Scientist: The surface this nanobody covers is a patch of helices, loops and a short stretch of strand on large ribosomal subunit protein uL23 from Thermococcus kodakarensis.

The target sequence is: MDPYKVIIRPLVTEKAVSLIERENKLTFIVDRRATKQDIKRAVEEMFNVKVAKVNTLVTMKGEKKAYVKLKPEYDASEIAARLGLF

The starting nanobody is: EVQLVESGGGLVQPGGSLRLSCAASGFSKYTVMDIGWVRRAPGKGEELVARIIDVFNITSYADSVKGRFTISADISKNTAYLQMNSLRVEDTAVYYCARRPPFGSRSPNDFDYWGQGTLVTVSS

Here is the predicted structure of the unmutated complex.
């Protein structure tokens, strides 16, 4: 799946922000059809990082949320700061 | 090779409009682009007037241009635009398109790729 269609937008909730520092995780709203492997590939290509793990859920509004943990050599805080999430 | 090419500068009267374009090439196809417009006027320093993160359409503006300038991007053309409306004499400058390093790099947060610049002159 086209990476630009997989990752819709970053999420800036209090929980998403706390996960950045505590767990090296970024949170995105993603295409409902996207698999964990689609999401991993898209994040790695778009942000030039390596992903350790992806977890997903579908919210009550029907949006798919992805929790993307980066490998330790990458800093989710730095990426989030450039995106303006803080 | 990364390349940024500006166009759209020229001479315009106060109150007029111009649209600048910044065509980017040499980047990986899906890399998120973080592009800004920086202007330099004689006797003044650099000013970042507008910035966009293209894929998420995340924008910011200097206070001096808010409400008058609009930055946008066309991802399919790898091009960023600066629509400049209600131009004033103080907007006269050389306008540079500039790009920050790719996300995930160890490079500093400062702009490290620059175009050649395009002159905007606002004068009666």
């Amino acid at each position: 799946m086209d990476p630009y269609k997989v990752i819709i937008r970053p999420l800036v909730t209090e929980k998403a922000v706390s996960l950045i520092e505590r767990e090296n995780k970024l949170t995105f709203i993603v295409d409902r059809r996207a698999t964990k492997q689609d999401i991993k590939r898209a994040v790695e290509e778009m942000f030039n990082v390596k992903v350790a793990k992806v977890n997903t859920l579908v919210t009550m509004k029907g949006e798919k949320k992805a929790y993307v943990k980066l490998k330790p050599e990458y800093d989710a805080s730095e990426i989030a700061a450039r995106l303006g999430l803080f | 090779e990364v390349q940024l090419v500006e166009s759209g500068g020229g001479l315009v009267q106060p109150g007029g409009s111009l649209r600048l374009s910044c065509a980017a090439s040499g980047f990986s196809k899906y890399t998120v682009m973080d592009i800004g417009w920086v202007r330099r006027a004689p006797g003044k320093g650099e000013e970042l007037v507008a910035r966009i993160i293209d894929v998420f359409n995340i924008t910011s503006y200097a206070d001096s241009v808010k409400g008058r300038f609009t930055i946008s991007a066309d991802i399919s053309k790898n091009t960023a635009y600066l629509q400049m409306n209600s131009l004033r004499v103080e907007d006269t400058a050389v306008y540079y398109c500039a790009r920050r390093p790719p996300f995930g790099s160890r490079s500093p947060n400062d702009f490290d790729y620059w175009g050649q610049g395009t002159l905007v002159t606002v004068s009666s």

How do they meet?

Colleague: All structures and binding effects here are computed, and none is measured. Numbering runs sequentially along each chain, without an antibody scheme. The binder's CDR1 loop lies against target Y4, E45 and M46, CDR2 reaches the strand around target P10, and CDR3 covers target F47, I79, R82 and L83.

Scientist: What does I to V at position 58 of the binder do?

Colleague: Predicted binding is far weaker. In CDR2, I58 only grazes target L83, yet with valine the binder cannot be placed reliably. So light a contact doesn't explain so large a loss.

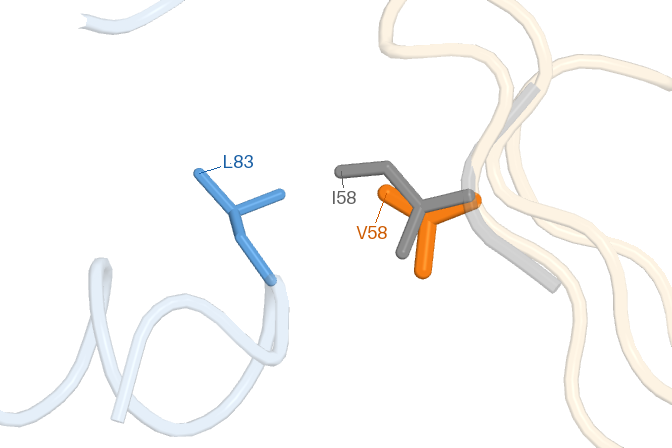
I to V at position 58 beside target L83, with the old side chain gray, the new one orange and the target blue. Dashes in these pictures mark polar contacts in a single prediction; some don't hold up in repeat predictions, and the text doesn't count them.

Scientist: And P to Q at position 102?

Colleague: That variant ranks far lower. The backbone of P102 in CDR3 hydrogen-bonds to target R82, and glutamine leaves no dependable pose. Proline's ring may hold the loop in a suitable shape.

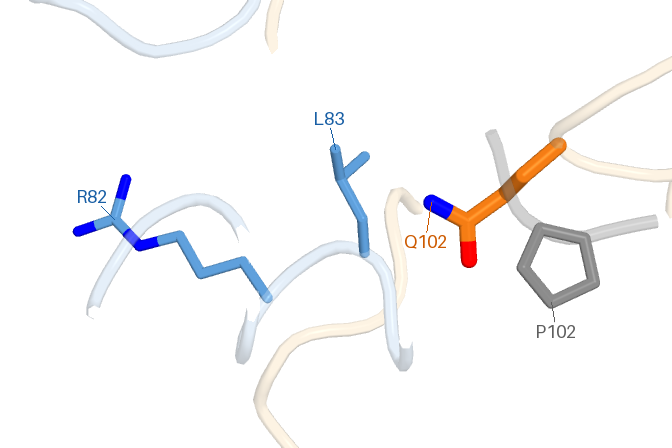
P to Q at position 102 near target R82 and L83, with the old binder overlaid on the new pose.

Scientist: What about T to V at position 31, R to Q at 51 and F to W at 56?

Colleague: The combination is probably unfavorable. In CDR2, W56 keeps phenylalanine's packing, adds target M46 and hydrogen-bonds to the backbone of target I8. However, the shorter Q51 loses arginine's bond to the target R82 backbone, which may offset that. Position 31 in CDR1 makes only light contact either way.

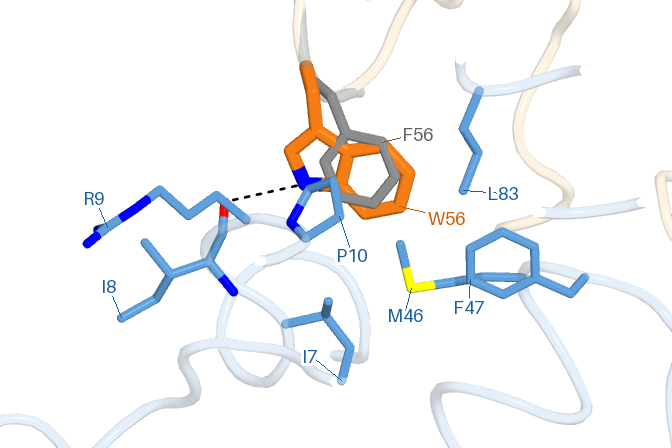
F to W at position 56 among target I8, P10, M46 and F47.

Scientist: Suppose the only substitution is T to H at position 31.

Colleague: Predicted affinity decreases. Where threonine brushes the surface, H31 makes a backbone hydrogen bond to target Y4, but binder V32 loses its backbone pairing with target M46. That pairing may matter more than the bonds gained.

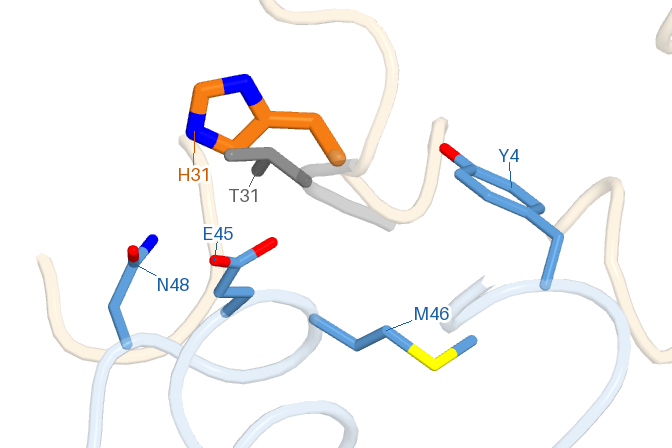
T to H at position 31 near target Y4, E45, M46 and N48.

Scientist: How does F to W at position 56 fare with F to L at 103?

Colleague: It ranks about level with the start, which remains the current lead. Tryptophan, whose ring carries a hydrogen-bond donor, again bonds to the target I8 backbone. In CDR3, the smaller L103 keeps target F47, R82 and L83 but loses I79. Gains and losses may cancel.

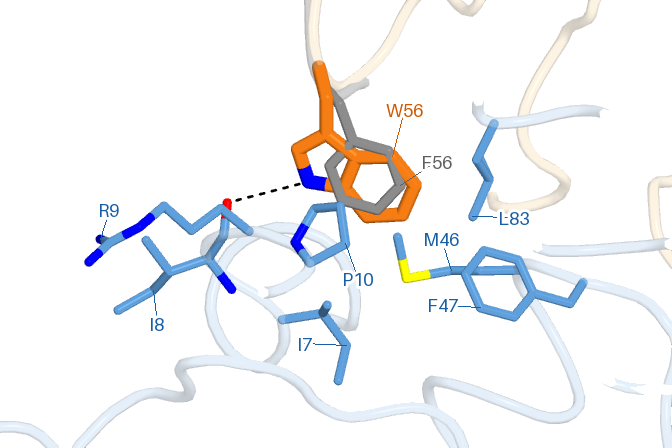
F to W at position 56 beside target I7, I8, R9 and P10.

Scientist: Take Y to S at position 30, F to P at 103 and S to I at 105.

Colleague: This is computed to be highly unfavorable, and the binding arrangement becomes uncertain. Binder Y30 normally rests against target P3, Y4 and E45, and F103 fills the area around target F47 and I79, while S105 just skims target E78. Removing both aromatic rings is a plausible cause.

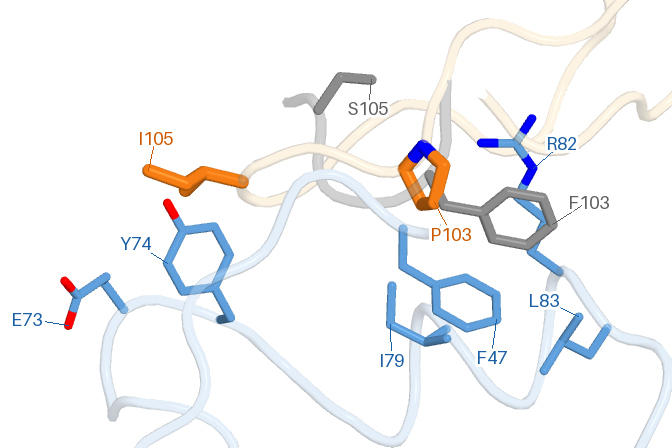
F to P at position 103 and S to I at 105, with target F47, Y74, I79 and R82.

Scientist: What of T to G at position 31, V to L at 32 and I to Y at 58?

Colleague: Predicted affinity decreases sharply, and no trustworthy pose emerges. Of the original residues, V32 is the most engaged, nestling against target M46 and F47. Leucine might crowd that spot, but the substitutions cannot be separated.

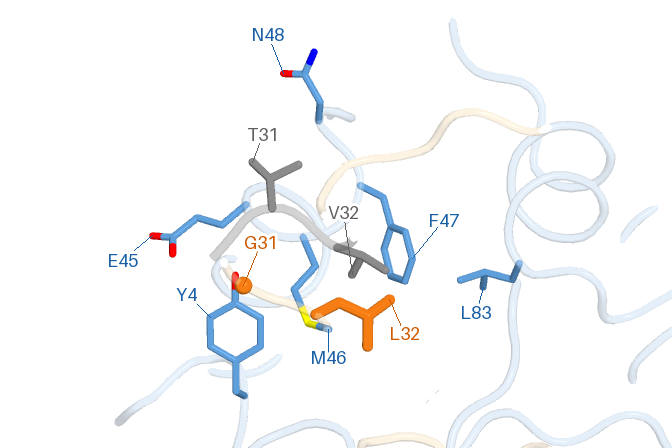
V to L at position 32 and T to G at 31, near target Y4, M46 and F47.

Scientist: And T to K at position 31, V to I at 55 and S to G at 105?

Colleague: The variant ranks lower. K31 gains hydrogen bonds to target Y4, E45 and N48, I55 in CDR2 adds target M46, and G105 has no lasting contact. Meanwhile binder Y30 comes off target Y4, and V32 loses its backbone pairing with target M46. As histidine also suggests, a large residue at 31 may displace CDR1.

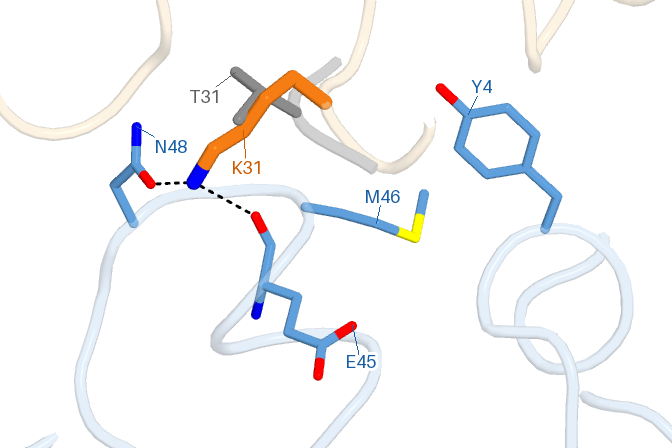
T to K at position 31 beside target Y4, E45, M46 and N48.

Scientist: What happens with P to S at position 108?

Colleague: Predicted binding is slightly stronger, and this becomes the current lead. Neither residue at this CDR3 position holds a steady contact in this comparison, so contacts don't explain the gain. Serine may let the loop relax.

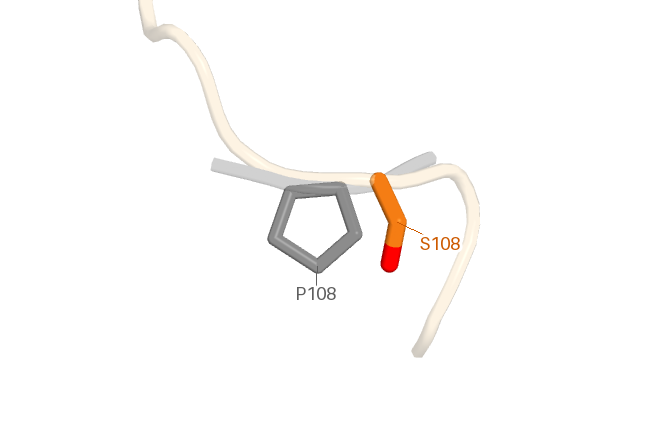
P to S at position 108, with no target residue close enough to draw.

Scientist: With S108 carried forward, what does G to L at position 104 do?

Colleague: It ranks far lower. G104 in CDR3 pairs its backbone with that of target F47, whereas the leucine variant has no reliable placement. That close approach may need glycine's small size or unusual backbone angles.

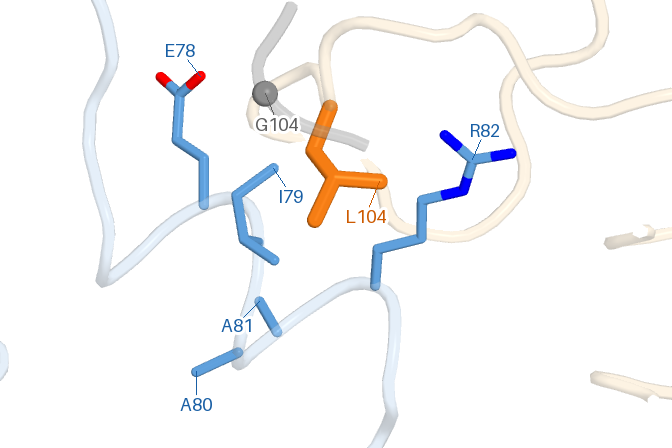
G to L at position 104 near target E78, I79 and R82, with the old binder overlaid on the new pose.

Scientist: How about V to I at position 55, P to E at 101 and S to Y at 105?

Colleague: Predicted affinity is essentially unchanged, so the current lead stays. I55 trades target Y4 for F47, Y105 bonds to target N48, and E101 keeps proline's backbone bond to target R82. Losses elsewhere, including binder Y30 against target Y4, may balance the gains.

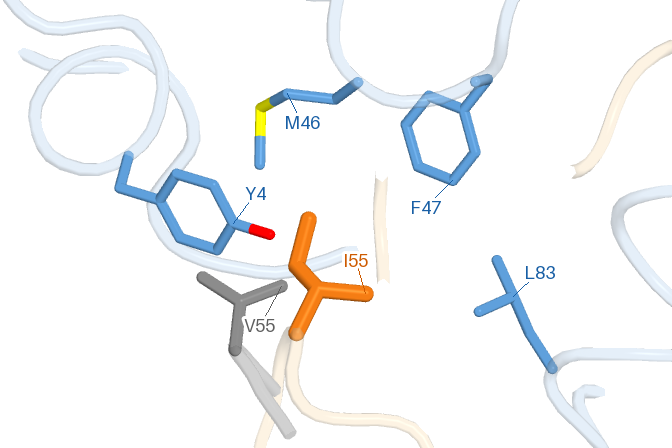
V to I at position 55 among target Y4, M46, F47 and L83.

Scientist: And V to I at position 55 alone?

Colleague: That is computed to be slightly unfavorable. Both side chains lie against target Y4 and M46, so the extra carbon finds no new partner. Binder Y30 loses target E45, perhaps through a small shift.

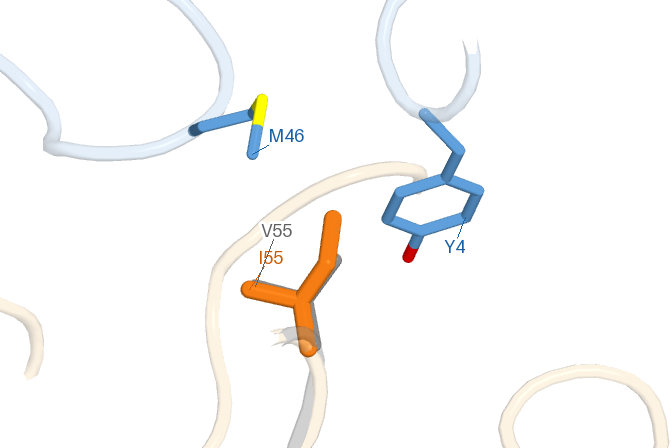
V to I at position 55 beside target Y4 and M46.

Scientist: Consider K to V at position 29, V to W at 55 and F to M at 103.

Colleague: Predicted binding is weaker. V29 in CDR1 gains contact with target Y4, W55 extends to target P3, and M103 keeps phenylalanine's partners. But binder V32 leaves target F47, and P102 loses its bond to target R82. Gains at the edge may come at the centre's expense.

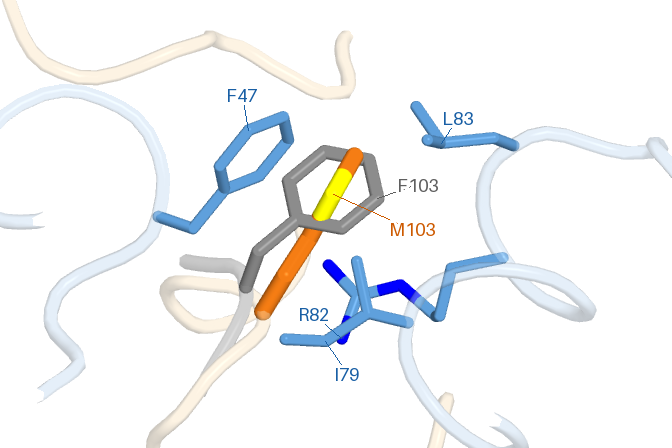
F to M at position 103 among target F47, I79, R82 and L83.

Scientist: What about F to W at position 56, F to L at 103 and S to V at 105?

Colleague: Predicted affinity increases, and all three enter the current lead. W56 bonds to the target I8 backbone, L103 narrows its packing to target F47 and R82, and V105 lightly meets target E78 and R82. The first two were neutral together earlier, so V105 or the S108 background may make the difference, though the contacts don't show how.

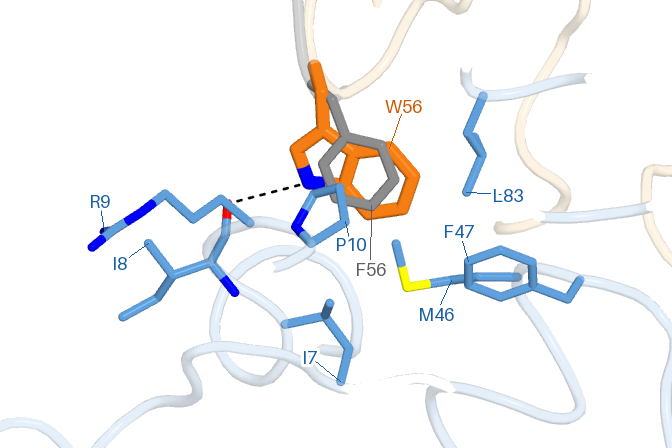
F to W at position 56 with target I8, P10, M46, F47 and L83.

Scientist: From there, what does Y to D at position 30 do?

Colleague: The variant ranks far lower. Tyrosine's ring covers target P3, Y4 and E45, and with aspartate the pose is unresolved. Lost packing could be responsible, as could a negative charge near target E45.

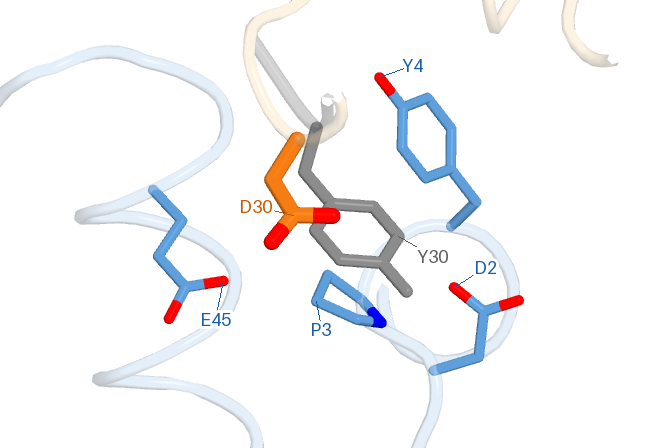
Y to D at position 30 near target D2, P3, Y4 and E45.

Scientist: And Y to S at position 30?

Colleague: Predicted binding is again far weaker, with no settled pose. Serine is uncharged, so repulsion cannot account for both results. The likelier common cause is losing the ring against target P3 and Y4.

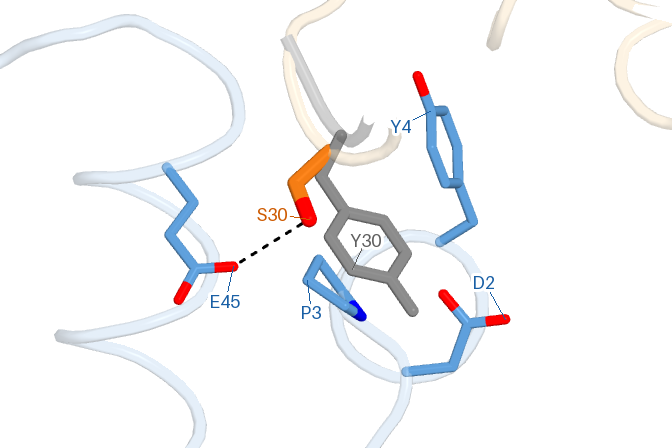
Y to S at position 30 near target D2, P3, Y4 and E45.

Scientist: How does S to G at position 107 do with D to Y at 110?

Colleague: The pair is computed to be favorable and joins the current lead. G107 keeps serine's backbone bond to target E78, and binder S108 gains one too. Position 110 has no persistent contact before or after. Glycine may help CDR3 settle, or removing aspartate's charge may suit the acidic target E78, but neither effect is isolated.

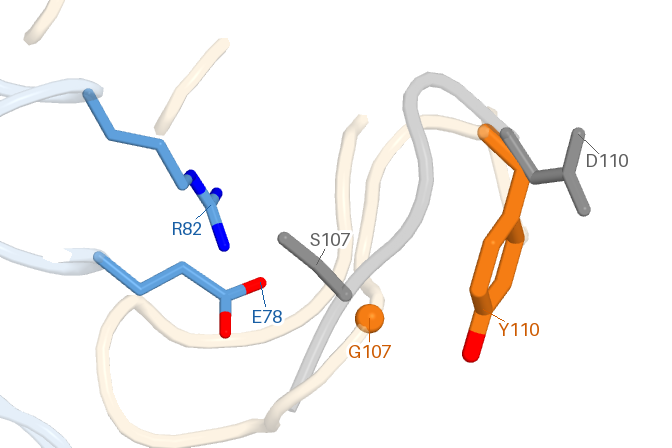
S to G at position 107 and D to Y at 110, with target E78 and R82.

Scientist: What follows from W to F at position 56, R to L at 100 and L to F at 103?

Colleague: Predicted affinity decreases. F103 regains target I79, but F56 cannot make tryptophan's bond to the target I8 backbone. In CDR3, L100 removes a positive charge near target R82 while giving up arginine's packing there. Either loss could outweigh the relief from repulsion.

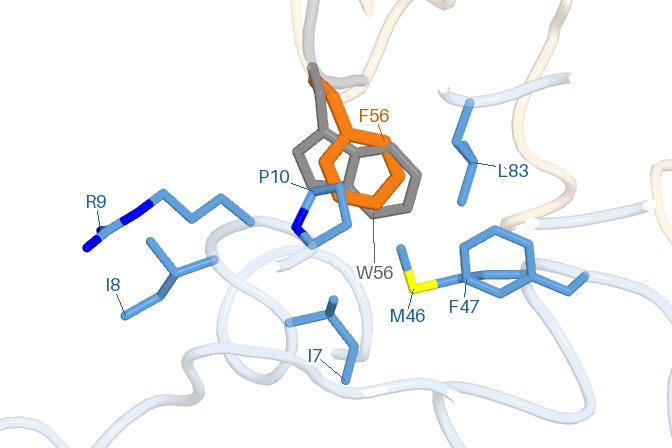
W to F at position 56 beside target I7, I8, R9 and P10.

Scientist: And W to F at position 56 with P to I at 102?

Colleague: This ranks lower than the current lead. The bond to target I8 disappears again. I102 spreads over target F47, I79, R82 and L83, but target R82 loses both its bond to the backbone at binder position 102 and its salt bridge to binder D34. Extra hydrophobic contact apparently doesn't replace those polar links.

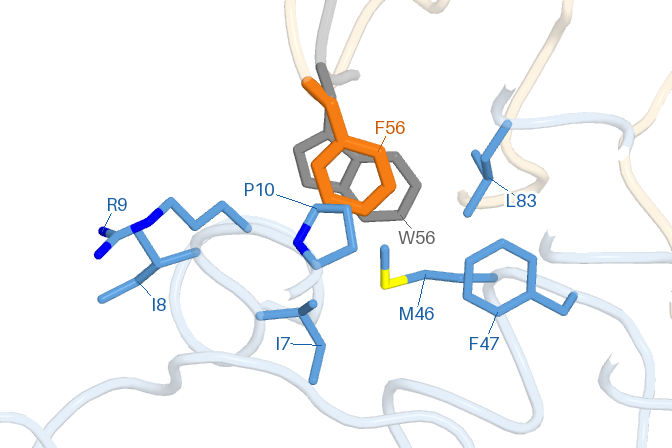
W to F at position 56 among target I8, P10, M46, F47 and L83.

Scientist: Which design is best overall?

Colleague: The one carrying W56, L103, V105, G107, S108 and Y110. It ranks far higher than the start, and its interface is predicted with confidence.

Its sequence is: EVQLVESGGGLVQPGGSLRLSCAASGFSKYTVMDIGWVRRAPGKGEELVARIIDVWNITSYADSVKGRFTISADISKNTAYLQMNSLRVEDTAVYYCARRPPLGVRGSNYFDYWGQGTLVTVSS

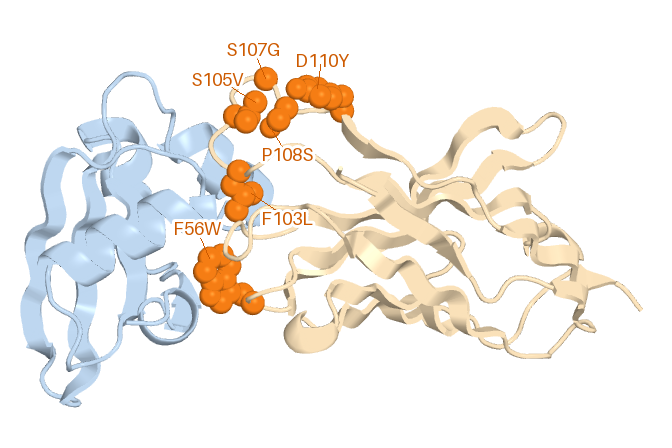
The whole final complex, with the target pale blue, the binder pale orange and side chains that differ from the start as orange spheres.

Scientist: So what does this target want from a binder?

Colleague: The predictions favor hydrophobic cover supported by backbone hydrogen bonds. Target P3 and Y4 suit a ring at binder position 30. The patch around target M46, F47 and L83 takes valine at 32, leucine or phenylalanine at 103, and an aromatic at 56. Tryptophan there also bonds to the target strand, although its benefit appears only in combination.

Target R82 is held by binder D34, R51 and the backbone at 101 and 102, with proline favored at 102. Glycine at binder 104 pairs with target F47, while G107 and S108 present their backbones to target E78.

The predictions argue against small polar residues at binder position 30, large ones at 31, bulk at 104 and trimming I58 to valine, and they show no gain from enlarging V55. Added contacts tend not to pay when they cost the backbone bonds to target M46 or R82.